Designing a nanobody loop surface for a mixed helical face

How does a binder hold a surface that is neither greasy nor strongly charged, but a patchwork of both? That is the problem posed by this four helix bundle protein from a Gemmatimonadota bacterium. Small polar side chains cover much of the chosen site, a few hydrophobic ones sit among them, and both positive and negative charges lie close by. A binder must cover the greasy spots, satisfy the polar groups and avoid setting like charges against each other. The binder here is a nanobody, a single antibody domain that makes contact through its loops. Every structure and every verdict on binding below is computed; nothing was measured in the laboratory.

Target sequence: MGVQSYRDLTVWNTAVQLTLEVYRITESFPQSERFGLTSQLRRAAVSVASNIAEGHARSTRGEYRHLLSIARGSAIEVEVQLFLAEQIGYVQSSTLVKARGHCTSVSRMITSLKRAL

Starting nanobody sequence: EVQLLESGGGLVQPGGSLRLSCAASGRTFSKYAMGWFRQAPGKGREFVATIDRIVLDTYYGDSVKGRFTISRDNSKNTAYLQMNSLRAEDTAVYYCAAGEFFPYVKRVPEENVYWGQGTQVTVSS

The two are predicted to dock like this:
Amino acid sequence: MGVQSYRDLTVWNTAVQLTLEVYRITESFPQSERFGLTSQLRRAAVSVASNIAEGHARSTRGEYRHLLSIARGSAIEVEVQLFLAEQIGYVQSSTLVKARGHCTSVSRMITSLKRAL
Amino acid sequence: EVQLLESGGGLVQPGGSLRLSCAASGRTFSKYAMGWFRQAPGKGREFVATIDRIVLDTYYGDSVKGRFTISRDNSKNTAYLQMNSLRAEDTAVYYCAAGEFFPYVKRVPEENVYWGQGTQVTVSS
């Protein structure tokens, strides 16, 4: 019998990659956004991985499904805020390709996991 | 439903290289994450590598990381495993797998996965 860890979940590893991309992308944001969009984006990205890990640690499928839904909501928040950063002009669309892909991957993986619970 | 056919196995000396191919037929290849798994004689199946279908993130087993590279070509409906610096412990039947996604890294999936029939790789002096 092996120990099951959230670190073994593909969706969690994908959320970590999303977080790394968000931190890289937001390094180029204006200093005036330090406590604005930069902080909001980083918090939303971290929340995806954190809620997946917390849900996996819960003892019931209902709690796991709920925290996965919160994580998916945070992935959508990242997607929206990346779009806003692009529209404002802080980043170009080409810079966002990988992070947008990770948002999509997380959302689809969460949907599949919830179906299986 | 997808059918998978592995090829490229064979006999190779330690330190050598092989490239495995997994040709898929049937349903749209781009809908699947792809993986390679192996089974040595007298052992259970072992995770080797997976590649995601959207962002192409890759995951490797600890014993092959740095030596093997998984890739895919959606236009050819084919996944590949480039195996470099081969060692005797890499001797196994190598299986291709396809699924909507693989829920766990470093584990062999038990459900919702299509498997190929396998190709033998033998690393010996």

Residues are numbered sequentially along each chain. On the target, L9, M109 and L113 offer hydrophobic surface, T10, N13, T104, S105 and S112 are polar, D8 is negative and R108 is positive. On the binder, positions 52 to 59 belong to the second loop, CDR2, and positions 99 to 107 to the third, CDR3. Each design below alters the best design so far, which at first is the starting one.

What happens with I to Y at position 54, V to Y at position 55 and Y to G at position 104? In CDR2, I54 packs against the target's G101 and S105, and V55 against G101 and H102. In CDR3, Y104 covers D8 and L9.

Prediction: The triple substitution is far inferior by the score, so the starting design stays. The model offers no trustworthy placement, so there are no new contacts to read. Two bulky tyrosines may be too large for the space beside G101, but the three changes cannot be separated.

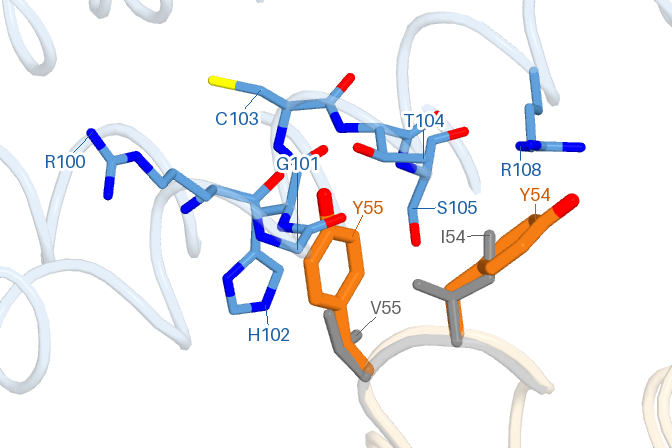
Close-up of I54Y and V55Y laid onto the earlier design's pose, with old side chains gray, new ones orange and target residues blue, including G101, H102, S105 and R108. Here and below, any dashes link polar atoms that lie close in one sampled model; some don't hold up in repeat predictions, and the text doesn't count them.

What does F to I at position 102 do? This CDR3 residue's recorded contact is a hydrogen bond from its backbone to the target's T10.

Prediction: The substitution is strongly disfavored by the calculation, and the starting design remains the best. Again the modelled pose is too uncertain to interpret. Since the known contact comes from the backbone, it does not explain why losing the aromatic side chain costs so much.

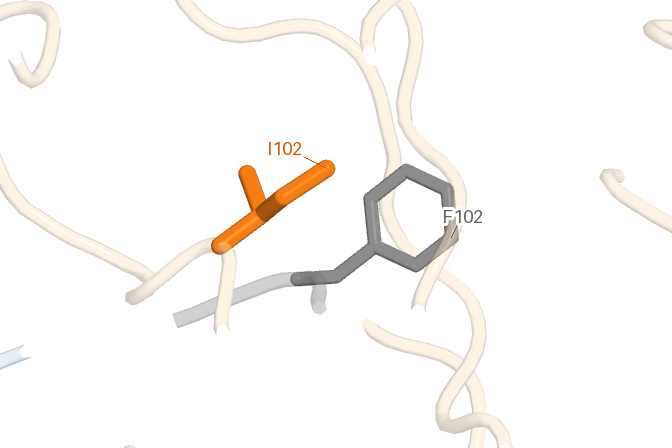
Close-up of F102I, with no target residue close enough to be drawn.

How does the pair R to H at position 53 and V to I at position 105 fare? R53, in CDR2, sits near the target's R108, like charge facing like. V105, in CDR3, shares a backbone-to-backbone hydrogen bond with D8 and packs on D8 and T10.

Prediction: The pair is superior by the score and becomes the best design so far. H53 makes no steady contact, while I105 keeps its backbone bond and its packing on D8. E100 loses a hydrogen bond to S112. Relief of the repulsion at R108 is a plausible reason, though the pair does not show which substitution helps.

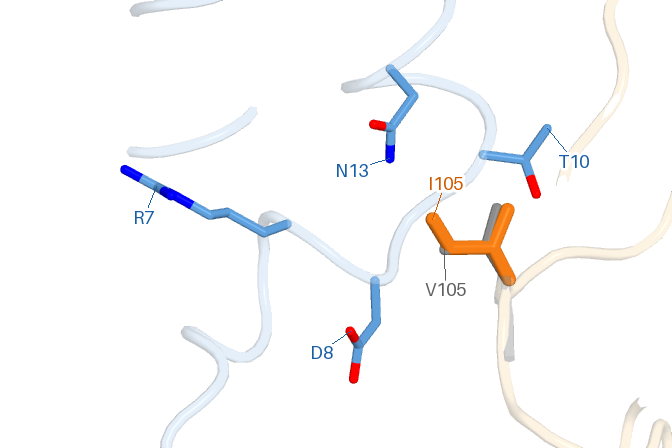
Close-up of V105I with the target's R7, D8, T10 and N13.

Can D become P at position 52? This CDR2 aspartate only brushes the target's S105.

Prediction: The substitution is disfavored by the calculation, and the previous best is kept. P52 has no steady contact, yet neighbors gain some: H53 now hydrogen-bonds to and packs on R108, and E100 regains its bond to S112. The contacts therefore do not explain the loss; proline's rigidity in the loop is one possibility.

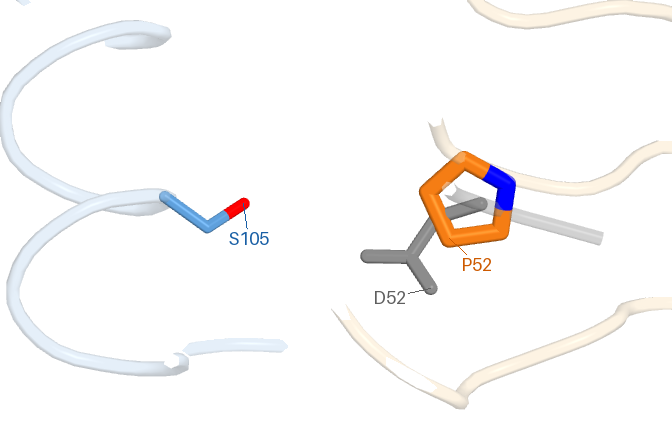
Close-up of D52P with the target's S105.

What follows from Y to S at position 104 together with I to S at position 105? In the best design so far, Y104 packs on D8 and L9, while I105 packs on D8 and bonds to it backbone to backbone.

Prediction: This design is inferior by the score, and by a wide margin; it is not carried forward. S104 scarcely reaches the target. S105 keeps the backbone bond and adds one from its side chain to D8's backbone, but R107 loses its salt bridge with D8. Two small polar side chains probably give up too much hydrophobic cover, though the shares of the two are unknown.

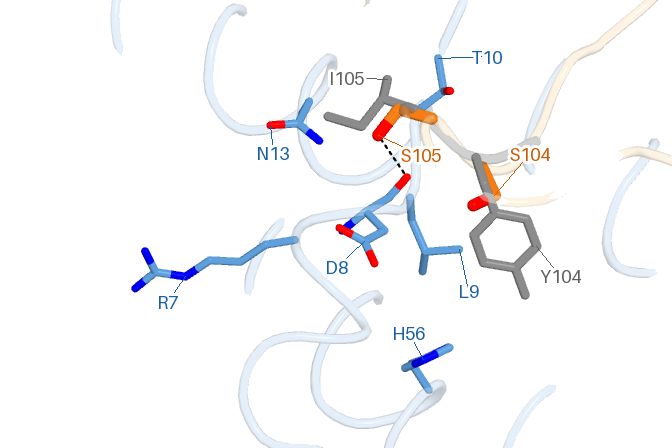
Close-up of Y104S and I105S with target residues including D8, L9, T10 and N13.

Would a polar side chain suit position 101, with F to N? F101, in CDR3, lies over the target's M109, S112 and L113.

Prediction: By the calculation the substitution is disfavored, so F101 stays. N101 forms a hydrogen bond to S112 but no longer packs on M109 or L113. One polar bond likely fails to repay the lost hydrophobic contact.

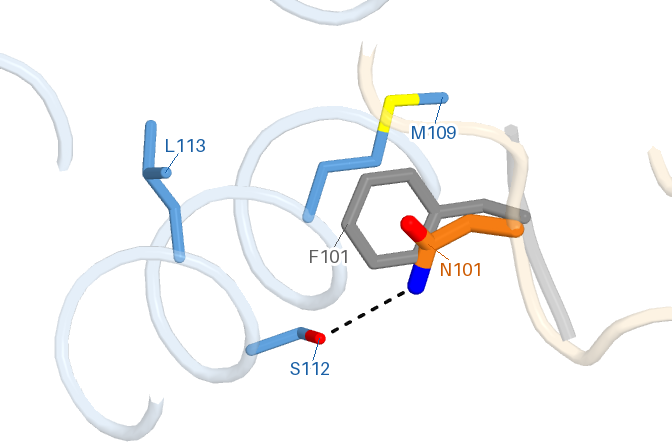
Close-up of F101N with the target's M109, S112 and L113.

Three CDR2 substitutions come next: I to L at position 54, V to L at position 55 and D to N at position 57. What do they change? I54 packs on G101 and S105, V55 on G101 and H102, and D57 hydrogen-bonds to H102.

Prediction: The trio is inferior by the score, and the best design so far is unchanged. L54 moves its packing to the target's T104 and S105, L55 keeps its partners, and N57 loses the bond to H102. H53 gains a hydrogen bond to R108. Loss of the charged aspartate's bond may contribute, but the substitutions are not tested apart.

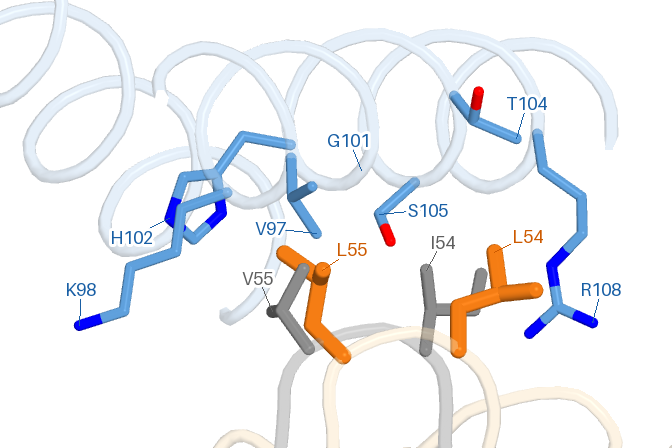
Close-up of I54L and V55L with target residues including G101, H102, T104, S105 and R108.

How do two aliphatic changes compare, V to I at position 55 and F to V at position 101? V55 packs on G101 and H102; F101 covers M109, S112 and L113.

Prediction: The calculation disfavors this pair, which is set aside. I55 holds both of its partners, and I54 gains packing on the target's T104. V101 still meets M109 and S112 but not L113. The smaller side chain at 101 is a likely weakness, although I55 cannot be cleared of blame.

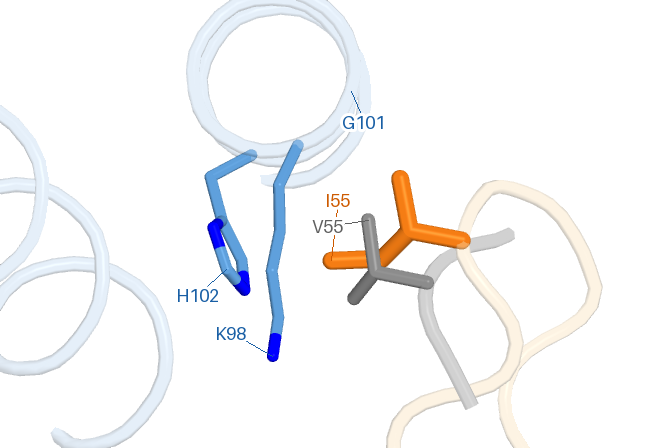
Close-up of V55I with the target's K98, G101 and H102.

What if I becomes Y at position 54, F becomes I at position 101 and I becomes N at position 105? The old residues pack on G101 and S105, on M109, S112 and L113, and on D8, respectively; I105 also bonds to D8 through its backbone.

Prediction: This design is far inferior by the score and is dropped. No reliable pose emerges, so the contacts cannot say which substitution does the damage. The polar N105 does replace a hydrophobic side chain, which may be part of it.

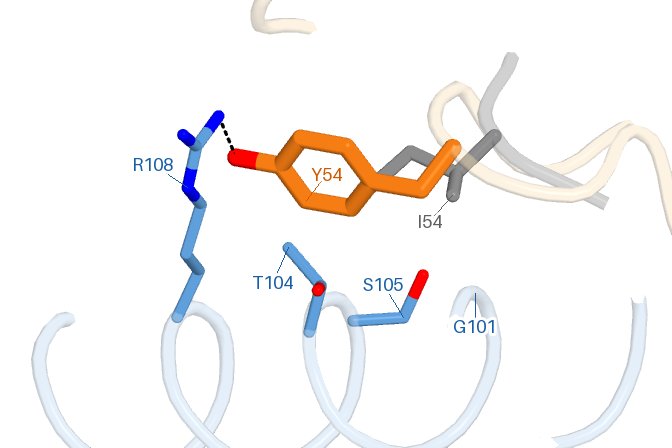
Close-up of I54Y with the target's G101, T104, S105 and R108.

Now consider Y to F at position 59, G to A at position 99 and P to L at position 103. Y59, in CDR2, packs on N13. G99 has no steady contact, and P103 makes backbone hydrogen bonds to T10.

Prediction: The trio is favored by the calculation and becomes the new best design. F59 packs on T10 as well as N13. L103 keeps the backbone bonds and adds packing on S112 and L113, while F101 shifts from those two residues toward R108. A99 still touches nothing steadily. Added hydrophobic cover is a reasonable explanation, but the credit belongs to the three together.

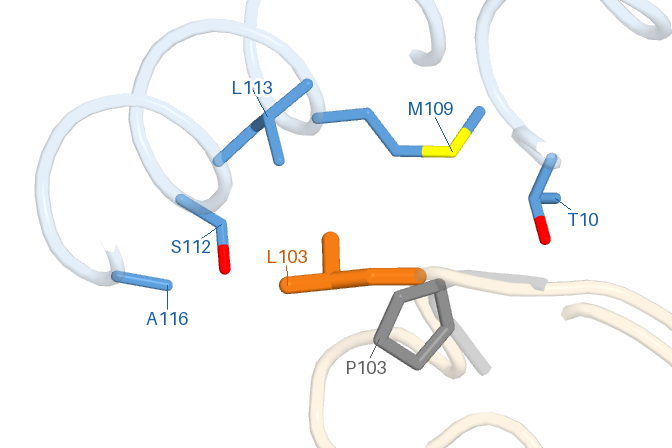
Close-up of P103L with the target's T10, M109, S112, L113 and A116.

Does position 54 accept I to P? In the new best design, I54 packs on the target's G101, T104 and S105.

Prediction: Alone, this substitution is strongly disfavored by the calculation, and I54 is retained. P54 only grazes S105 and R108. F101 and L103 pick up contacts with S112 and L9, but I105 loses N13. The smaller proline probably fills the space less well than isoleucine.

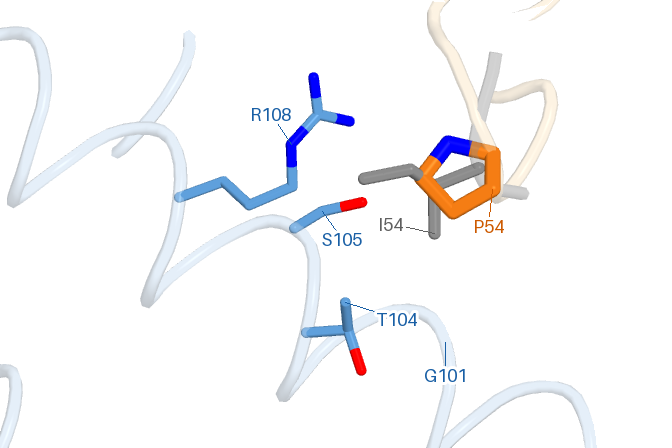
Close-up of I54P with the target's G101, T104, S105 and R108.

What about I to R at position 54 with D to N at position 57? I54 packs on G101, T104 and S105, while D57 hydrogen-bonds to H102.

Prediction: The pair proves far inferior by the score and is not kept. The binder shifts on the target. R54 touches the target's T104 but sits close to R108, and N57 has only faint contacts. Positive charge against positive charge is a likely cost, with the loss of D57 a possible second one.

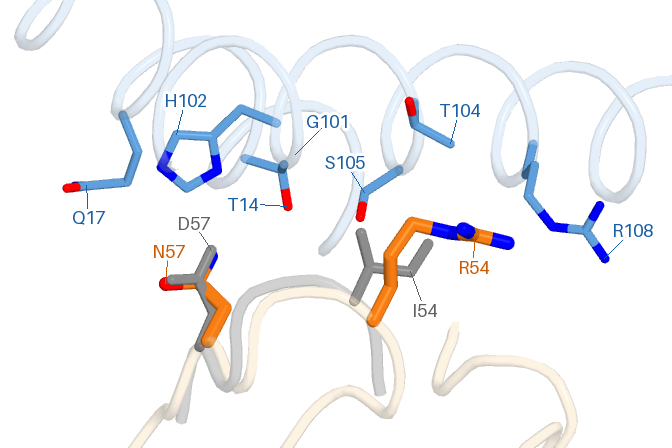
Close-up of I54R and D57N with target residues including T14, H102, T104, S105 and R108.

Can a larger aromatic serve at position 101, with F to W? F101 currently packs on R108 and M109.

Prediction: The two are level by the score, so the best design so far stays as it is. W101 keeps both contacts and adds S105, and R107 regains a salt bridge with D8, but I54 loses S105. Both side chains are large and aromatic, which may be why they are interchangeable here.

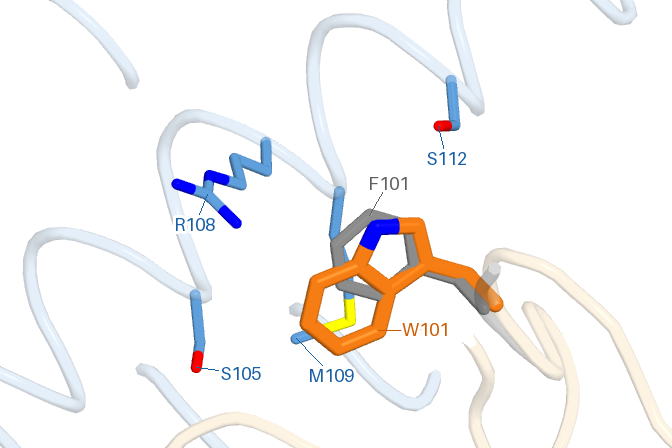
Close-up of F101W with the target's S105, R108, M109 and S112.

How much does side-chain shape count at position 105, with I to L? I105 packs on T10 and N13 and keeps its backbone bond with D8.

Prediction: The substitution is heavily disfavored by the calculation, and I105 remains. The model finds no dependable pose, so no contact explains the result. Leucine is as greasy as isoleucine and of the same size, which suggests that shape matters here.

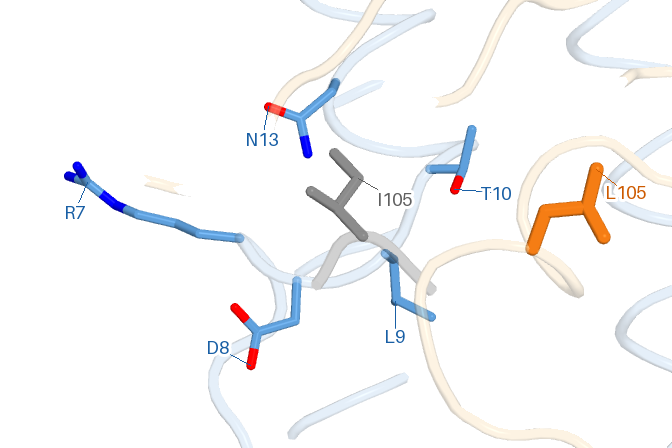
Close-up of I105L laid onto the earlier design's pose, with the target's R7, D8, L9, T10 and N13.

What does K to G do at position 106? This CDR3 lysine makes no steady contact with the target.

Prediction: The glycine version is superior by the score and becomes the best design so far. G106 touches nothing steadily either; the one recorded gain is F101 packing on S112. That explains little, though glycine's flexibility might help the loop settle.

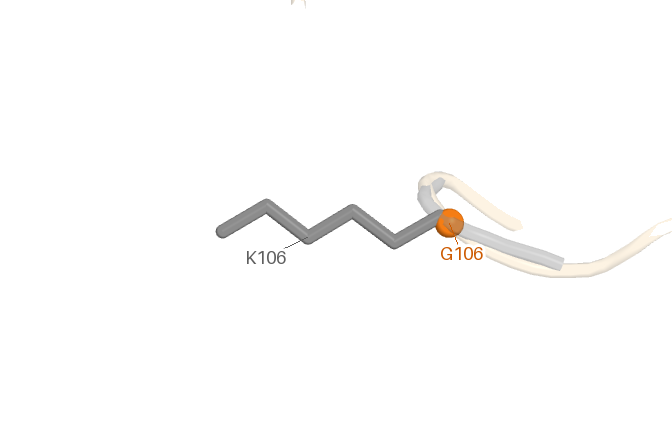
Close-up of K106G, with no target residue close enough to be drawn.

Is the tyrosine needed at position 104, or will Y to T do? Y104 packs on the target's L9.

Prediction: The calculation neither favors nor disfavors the substitution, and Y104 is kept. The binder's T104 makes only faint contact with D8, L9 and T10. The tyrosine's packing on L9 apparently adds little.

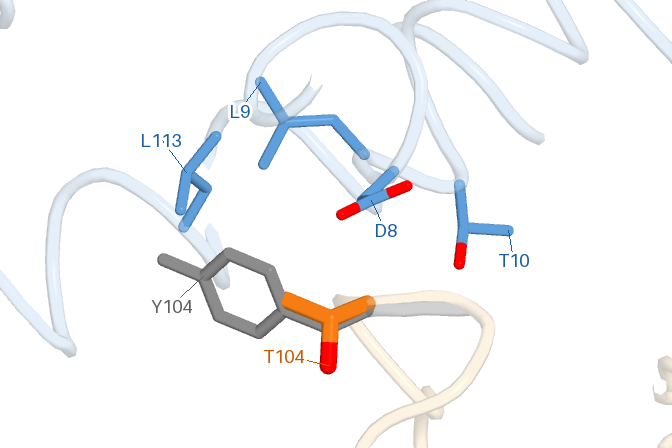
Close-up of Y104T with the target's D8, L9, T10 and L113.

Last, what do D to E at position 57, F to I at position 101 and L to F at position 103 do together? D57 hydrogen-bonds to H102, F101 packs on R108, M109 and S112, and L103 packs on S112 and L113 besides its backbone bonds to T10.

Prediction: The trio is far inferior by the score, so the best design is unchanged. E57 turns to T14, and I101 keeps only M109, while F103 holds all its old contacts. The lost aromatic at 101 and the lost bond to H102 are both suspects.

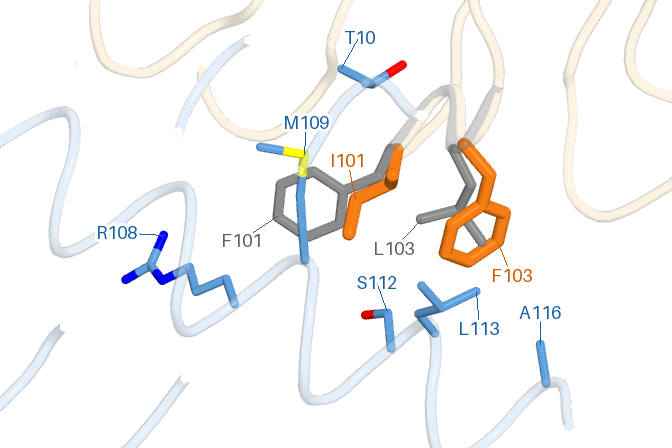
Close-up of F101I and L103F with the target's T10, R108, M109, S112, L113 and A116.

The overall best is therefore the K106G design, which also carries R53H, V105I, Y59F, G99A and P103L. It is far superior to the starting design by the score.

Final nanobody sequence: EVQLLESGGGLVQPGGSLRLSCAASGRTFSKYAMGWFRQAPGKGREFVATIDHIVLDTFYGDSVKGRFTISRDNSKNTAYLQMNSLRAEDTAVYYCAAAEFFLYIGRVPEENVYWGQGTQVTVSS

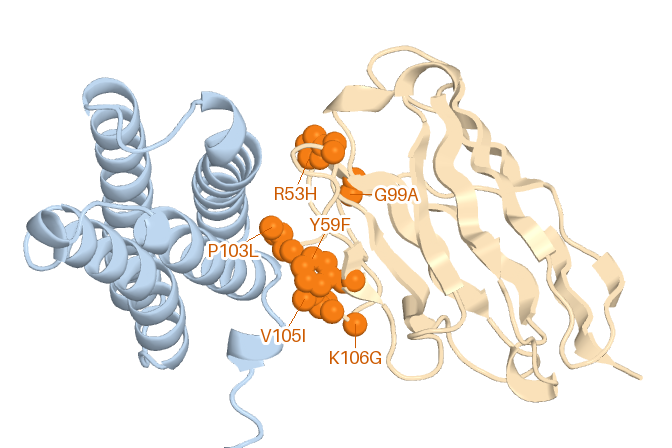
The whole final complex, target pale blue and binder pale orange, with side chains that differ from the start as orange spheres.

What does this target want from a binder? In CDR2, the predictions favor isoleucine at 54, packed among G101, T104, S105 and R108. Proline there fails on its own, and designs with tyrosine, leucine or arginine also lose, though in company. Valine at 55 and aspartate at 57, facing H102, belong to every leading design; their replacements were tested only in combinations. Phenylalanine at 59 arrives with a winning group.

In CDR3, the predictions favor a large aromatic at 101 over M109 and its neighbors: tryptophan matches phenylalanine, asparagine alone is worse, and valine or isoleucine appears only in losing groups. They also favor phenylalanine at 102, for reasons the contacts do not show, and isoleucine at 105, where even leucine fails. Leucine at 103 gives useful-looking cover over S112 and L113, but its own share is untested. Position 104 is more forgiving, since threonine equals tyrosine. Glycine suits 106 better than lysine.

What to avoid, by the same predictions, is proline at 52 or 54 and a small polar side chain at 101. Adding positive charge near R108 also looks unwise, though no design tests that alone.